The target is a putative gamma-glutamylcyclotransferase from a Hydrogenedentes bacterium.

Target sequence: MNHLVFAYGTLLISGVQEAVLGRAIPGRPDRLRGYRKTTLQDGTDSFPNLAPEADGRVDGRVIEVTQDELNRIDMYEGDLYARHRVTLESGTEAWVYYS

Starting nanobody sequence: EVQLLESGGGLVQAGDSLRLSCAASGRTFNIFLVGWFRQAPGKEREFVAAIILPKDFPYYADSVKGRFTISRDNAKNTVYLQMNSLKPEDTAIYYCAAVDVDNISDSSDESDMDYWGQGTQVTVSS

Folding the sequences together gives this model.
Amino acid sequence: MNHLVFAYGTLLISGVQEAVLGRAIPGRPDRLRGYRKTTLQDGTDSFPNLAPEADGRVDGRVIEVTQDELNRIDMYEGDLYARHRVTLESGTEAWVYYS
Amino acid sequence: EVQLLESGGGLVQAGDSLRLSCAASGRTFNIFLVGWFRQAPGKEREFVAAIILPKDFPYYADSVKGRFTISRDNAKNTVYLQMNSLKPEDTAIYYCAAVDVDNISDSSDESDMDYWGQGTQVTVSS
Repeated sequence: MNHLVFAYGTLLISGVQEAVLGRAIPGRPDRLRGYRKTTLQDGTDSFPNLAPEADGRVDGRVIEVTQDELNRIDMYEGDLYARHRVTLESGTEAWVYYS
Repeated sequence: EVQLLESGGGLVQAGDSLRLSCAASGRTFNIFLVGWFRQAPGKEREFVAAIILPKDFPYYADSVKGRFTISRDNAKNTVYLQMNSLKPEDTAIYYCAAVDVDNISDSSDESDMDYWGQGTQVTVSS
């Protein structure tokens, strides 16, 4: 079974995809409404994040991954993020990572 | 603004090692990626290595895997590139570059860096 993941942060970077997944996945452009991009602080370090915002929107890309690849993304995103189910502007249902 | 300053370049013999440093200053709290690029005379700038903060997740160009190591000083805003088993082909100006977490694009092109250093020369003689 394959899964769709909406990437808006480091998973957009092909080098990160190669290291995490073993391959680059260009994906398709899409948009998530009802959120805005924010910054999650952890000490002196910053991460891409999302926060609910009624008029907000976030541009990104949808990538199609296998179950094994999804598990690798879960490990890469770690304890700071959780996986959430969303419906994108295109009508596509996908996973998205934010805190 | 963020300023990046490279150091540690020089002239060495093939087989030698060098460690490059990239010191970041200014508003560095939004930096999530620091990378190294290099440009030899008459060639396009090419990706060498990058580290994803704060987990310090490294990745490398195929041409340097096993020879180069990127790392970070946890106490300071400094990223290192340890270059071992240097070859004449590694001769280039090495640039440090960084990406601000607020400027991540959907592009897979590593040339979309937000900040660049001035570069440091590495010359490997045979």

All structures and binding effects described here are computed, and none has been measured.

## Variant 1: Y59I

Y59I leaves predicted binding about the same, so the starting design remains the parent. In the binder's CDR2, Y59 lies against target G15 and A19, whereas isoleucine meets V16. Binder S108 also stops packing against target S14. One small hydrophobic contact appears to substitute for another.

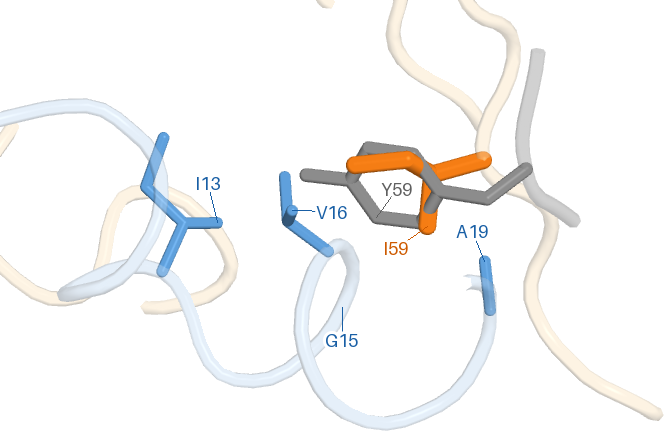
Y59I beside target I13, G15, V16 and A19, with the old side chain gray, the new one orange and target residues blue. Throughout, dashed lines are the polar contacts of just the one model drawn; the text counts only contacts that most of the models share.

## Variant 2: F29M/K55Y/Y59F/I104T

F29M/K55Y/Y59F/I104T is a poorer predicted binder and is dropped. In the parent, K55 in CDR2 hydrogen-bonds to the backbone of target Y76 and E77, and I104 in CDR3 rests against target G9, L12 and P48. Losing the amine or the hydrophobic bulk could matter, but the variant has no reliable pose and the four effects cannot be separated.

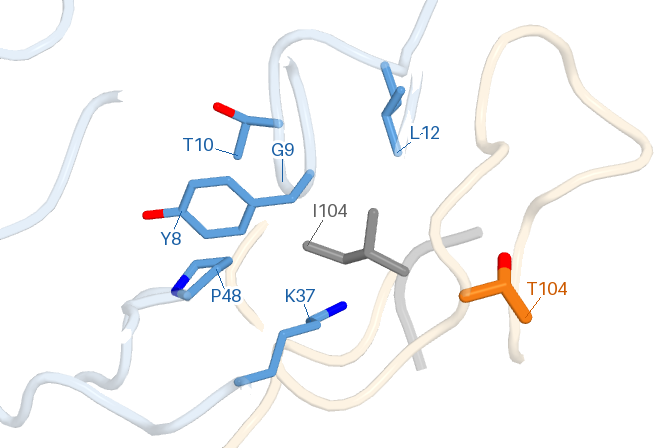
I104T near target G9, T10, L12 and P48.

## Variant 3: I104G/D106G/S108G/E110D

The calculation disfavors I104G/D106G/S108G/E110D, and the parent stays. These CDR3 replacements remove the hydrophobic I104 side chain, the D106 carboxylate that pairs with target R61, and the S108 side chain beside target S14. Binder E110 has no stable contact to lose. The glycines may also loosen the loop, though the variant's placement is uncertain.

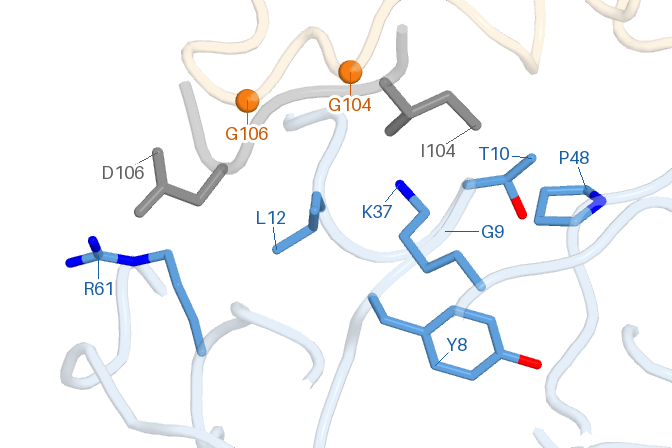
I104G/D106G laid onto the parent's pose, near target G9, L12, P48 and R61.

## Variant 4: F29H/F32S/K55Y/D102Y

F29H/F32S/K55Y/D102Y is expected to reduce affinity and is not kept. In the parent's CDR1, the F29 backbone bonds to target S46 and F32 leans on target T10 and I13, while D102 in CDR3 hydrogen-bonds to target T39. No dependable pose shows what becomes of these contacts. K55Y, shared with variant 2, is a suspect but is not isolated.

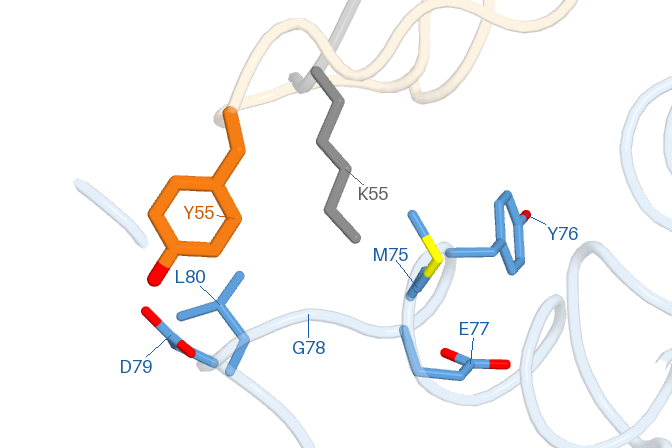
K55Y beside target Y76, E77 and G78.

## Variant 5: S105D

S105D makes little difference to predicted binding and is not carried forward. Serine and aspartate alike only graze target L12 from this CDR3 position, which may be why the charge is tolerated. Binder Y59 gains contact with target V16, while binder I104 leaves target L12 and the S108 backbone loses its bond to target S14.

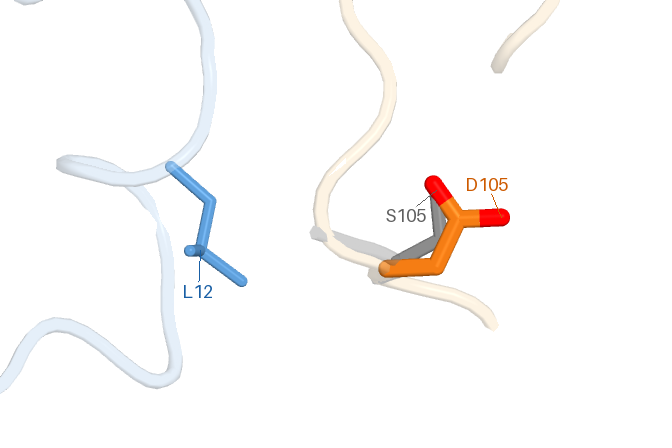
S105D next to target L12.

## Variant 6: K55M

K55M alone is predicted to impair binding, so lysine stays. Methionine has a similar reach but cannot donate hydrogen bonds from its side chain to the backbone carbonyls of target Y76 and E77. The variant cannot be placed with confidence, but the result suggests that this helical site needs more than an aliphatic chain.

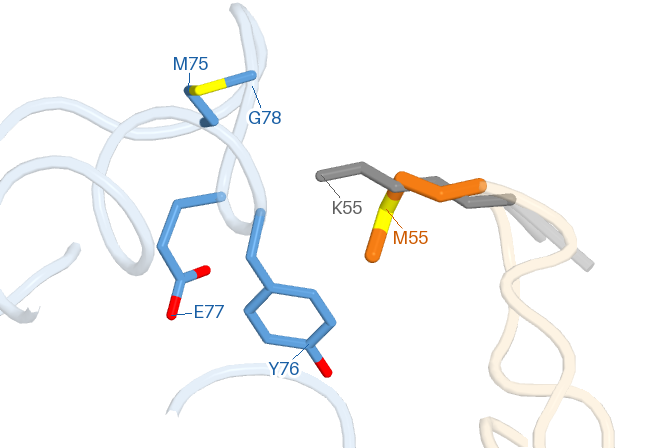
K55M beside target M75, Y76, E77 and G78.

## Variant 7: V101N

With V101N, expected affinity is essentially unchanged, and the parent is retained. This CDR3 position trades packing on target F47 and P48 for a hydrogen bond to target T39. Among other adjustments, binder D106 gives up its salt bridge to target R61 and bonds to S14, and binder Y59 gains target I13 and V16. The gains and losses may cancel.

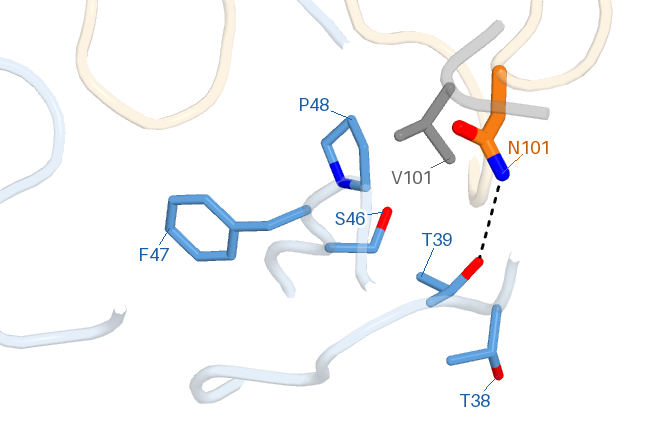
V101N among target T39, S46, F47 and P48.

## Variant 8: Y59S

Y59S is neither favored nor disfavored by the calculation and is not adopted. Serine loses the ring's contact with target G15 but still touches A19 and hydrogen-bonds to its backbone. The pose shifts: binder L33 replaces I52 against target V16, binder F57 leaves target A19, and binder F29 loses its bond to target S46. The ring at position 59 seems dispensable.

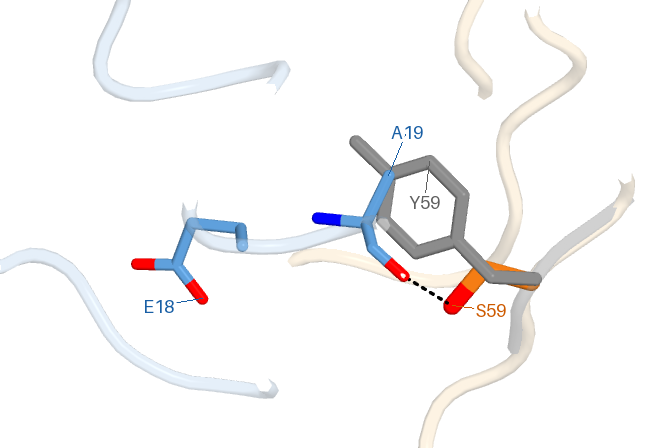
Y59S near target E18 and A19, with the parent laid onto the new pose.

## Variant 9: K55N

K55N gives a poorer predicted binder and is discarded. Asparagine can donate hydrogen bonds, but it is neutral and may be too short to reach the backbone of target Y76 and E77. No trustworthy pose emerges. Taken with K55M, this suggests that neither length nor polarity alone replaces lysine.

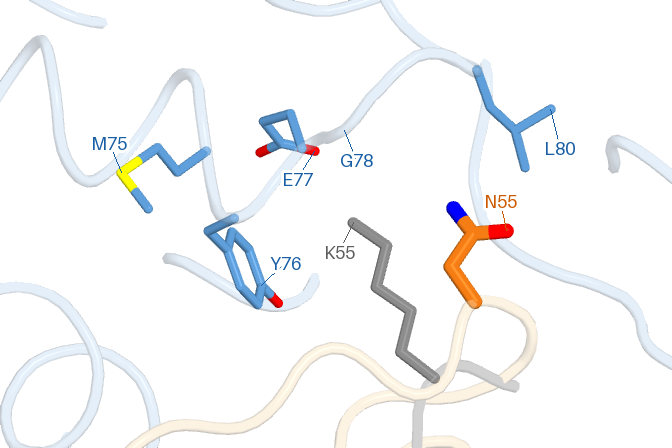
K55N beside target Y76, E77, G78 and L80.

## Variant 10: Y59T

Y59T is predicted to bind about as well as the parent, which stays. Like serine, threonine touches target A19 and bonds to its backbone. The pose again shifts, costing the same contacts at binder F29, I52 and F57, while the binder's framework F47 reaches target A19. A small hydroxyl residue apparently supports a different but comparable fit.

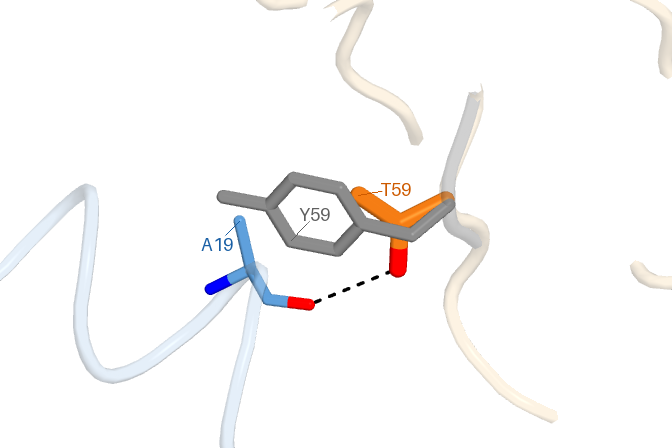
Y59T next to target A19, with the parent laid onto the new pose.

## Variant 11: L33I/Y59N/S105G/S107E

L33I/Y59N/S105G/S107E is disfavored by the calculation and set aside. In the parent, L33 just brushes target I13, and S105 and S107 brush target L12. Binder position 59 has tolerated other replacements. These contacts do not explain the loss, and the variant's own pose is unresolved.

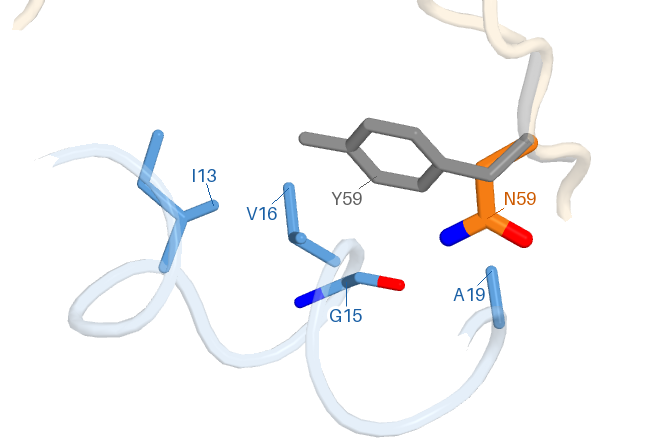
Y59N laid onto the parent's pose, near target I13, G15, V16 and A19.

## Variant 12: L53W/K55R/F57Y/Y59D

L53W/K55R/F57Y/Y59D is predicted to impair binding and is dropped. Within CDR2, it adds bulk where L53 skims target F47, reshapes the charged tip of K55, and puts an acid at position 59. It also adds a hydroxyl to F57, which sits on the hydrophobic target patch of A19, V20 and Y76. Any of these could be responsible, and there is no reliable pose to inspect.

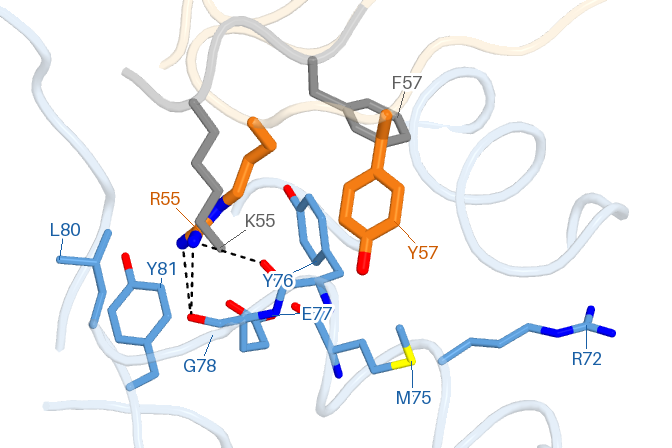
K55R/F57Y near target M75, Y76, E77 and Y81.

## Variant 13: F29Y

F29Y has no clear effect on predicted affinity and is not kept. Binder position 29 bonds to target S46 through its backbone, so an extra ring hydroxyl plausibly adds little. That bond persists, while the one from binder S108 to target S14 is lost.

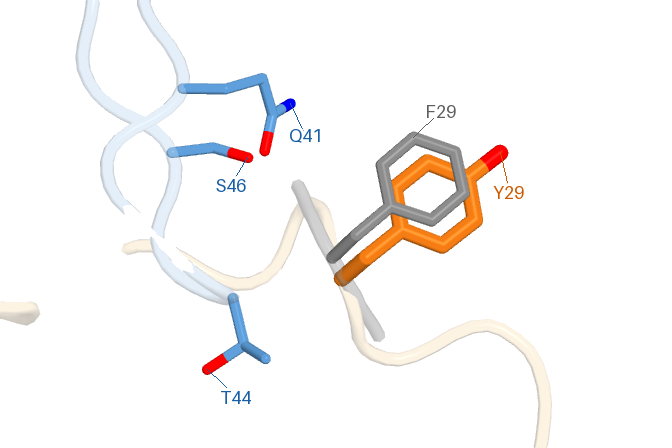
F29Y near target Q41, T44 and S46.

## Variant 14: F29S

F29S is a better predicted binder and becomes the parent. The backbone bond to target S46 survives removal of the ring. Binder K55 now packs against target Y76, and binder Y59 against target V16, while CDR3 loses the I104 contact with target L12 and the S108 contacts with target S14. A small residue in CDR1 may let CDR2 settle more closely.

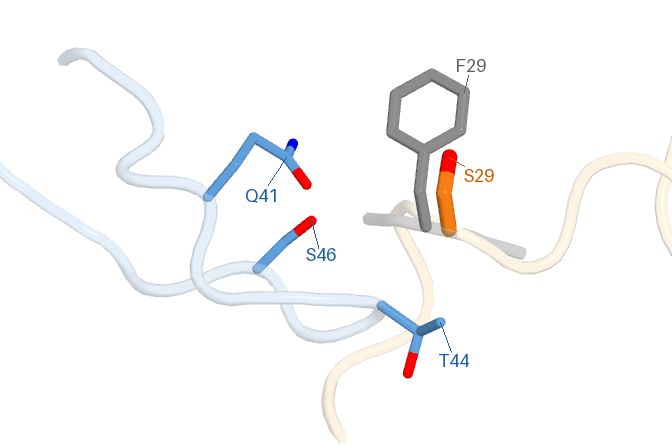
F29S near target Q41, T44 and S46.

## Variant 15: F32G

F32G, added to F29S, is expected to enhance affinity greatly and is carried forward. The parent's ring touches target T10, whereas glycine makes no lasting contact. Binder I104 moves from target G9 and P48 onto T10, and binder P54 gains target D42. The ring may have obstructed its neighbors, or glycine may allow a more suitable loop shape. F32S also removes the ring in variant 4, but the accompanying replacements obscure its effect.

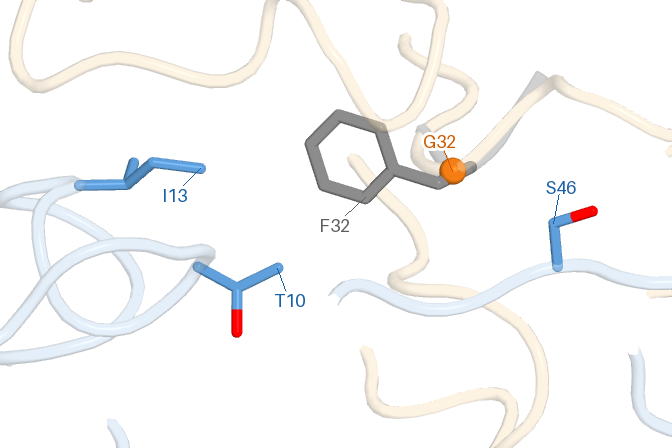
F32G near target T10, I13 and S46.

## Variant 16: F57I

F57I is a far poorer predicted binder than the F29S/F32G parent, so phenylalanine stays. The ring spans target A19, V20 and Y76; isoleucine keeps Y76 and reaches V16 but leaves the other two. The salt bridge from framework R72 to target D45 disappears, as do the contacts of binder P54 with target D42 and binder Y59 with target V16. The broad, flat ring probably helps seat the whole binder.

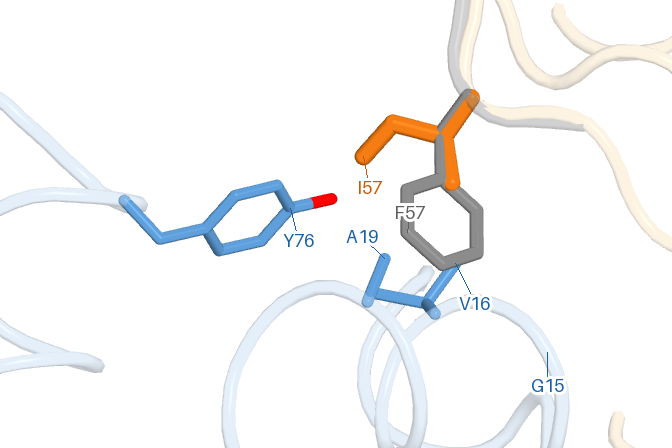
F57I near target G15, V16, A19 and Y76, with the parent laid onto the new pose.

## Variant 17: N30R/P54S/D100K/D106E

The calculation favors N30R/P54S/D100K/D106E, which becomes the parent. Binder D106 touches target L12 and R61, by now without a salt bridge; the longer glutamate keeps L12 and pairs with R61. Binder P54 packs against target D42, D45, F47 and L80, while serine only skims that region. Binder position 30 stays in marginal contact with target S46, and position 100 has no steady partner before or after. The restored ion pair may help, but no single replacement can be credited.

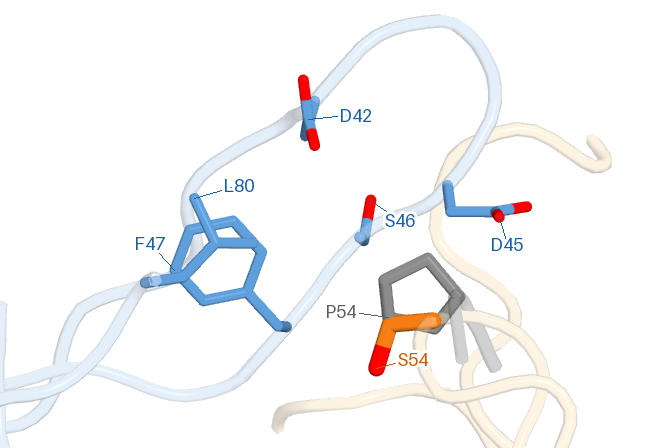
P54S near target D42, D45, S46, F47 and L80.

## The resulting design

The best design is variant 17, carrying F29S/N30R/F32G/P54S/D100K/D106E. It is a far better predicted binder than the start, and its interface is modelled with confidence.

Final sequence: EVQLLESGGGLVQAGDSLRLSCAASGRTSRIGLVGWFRQAPGKEREFVAAIILSKDFPYYADSVKGRFTISRDNAKNTVYLQMNSLKPEDTAIYYCAAVKVDNISESSDESDMDYWGQGTQVTVSS

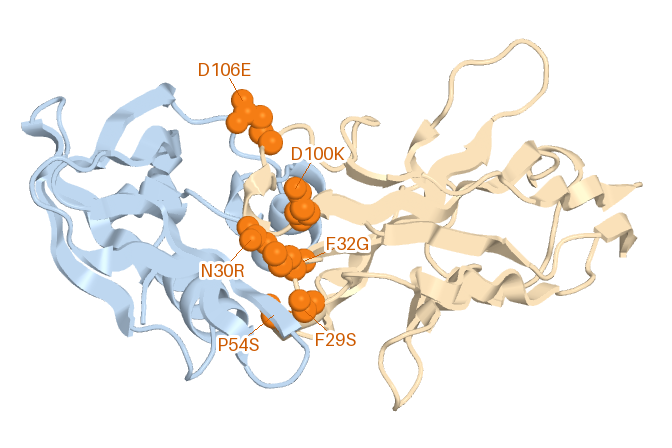
The final complex, with the target pale blue, the binder pale orange and side chains that differ from the start as orange spheres.

## What the predictions favor

The clearest preferences lie in the binder's CDR2. The predictions favor lysine at 55, whose long, charged side chain bonds to the backbone of target Y76 and E77 and, in the final model, forms a salt bridge with E77. They also favor phenylalanine at 57, covering target A19, V20 and Y76. Binder position 59 accepts aromatic, aliphatic or small hydroxyl side chains.

In CDR1, small residues are favored: serine at 29, whose backbone bonds to target S46, and glycine at 32. The favored CDR3 offers hydrophobic V101 to target F47 and P48, I104 to target T10 and I13, and the acids D102 and E106 to target T39 and R61, respectively. Their individual importance is less certain, and asparagine is tolerated at 101. The binder's framework R72 and K76 both pair with target D45.

The predictions argue against methionine or asparagine at binder position 55, isoleucine at 57, and stripping several CDR3 contact residues to glycine at once.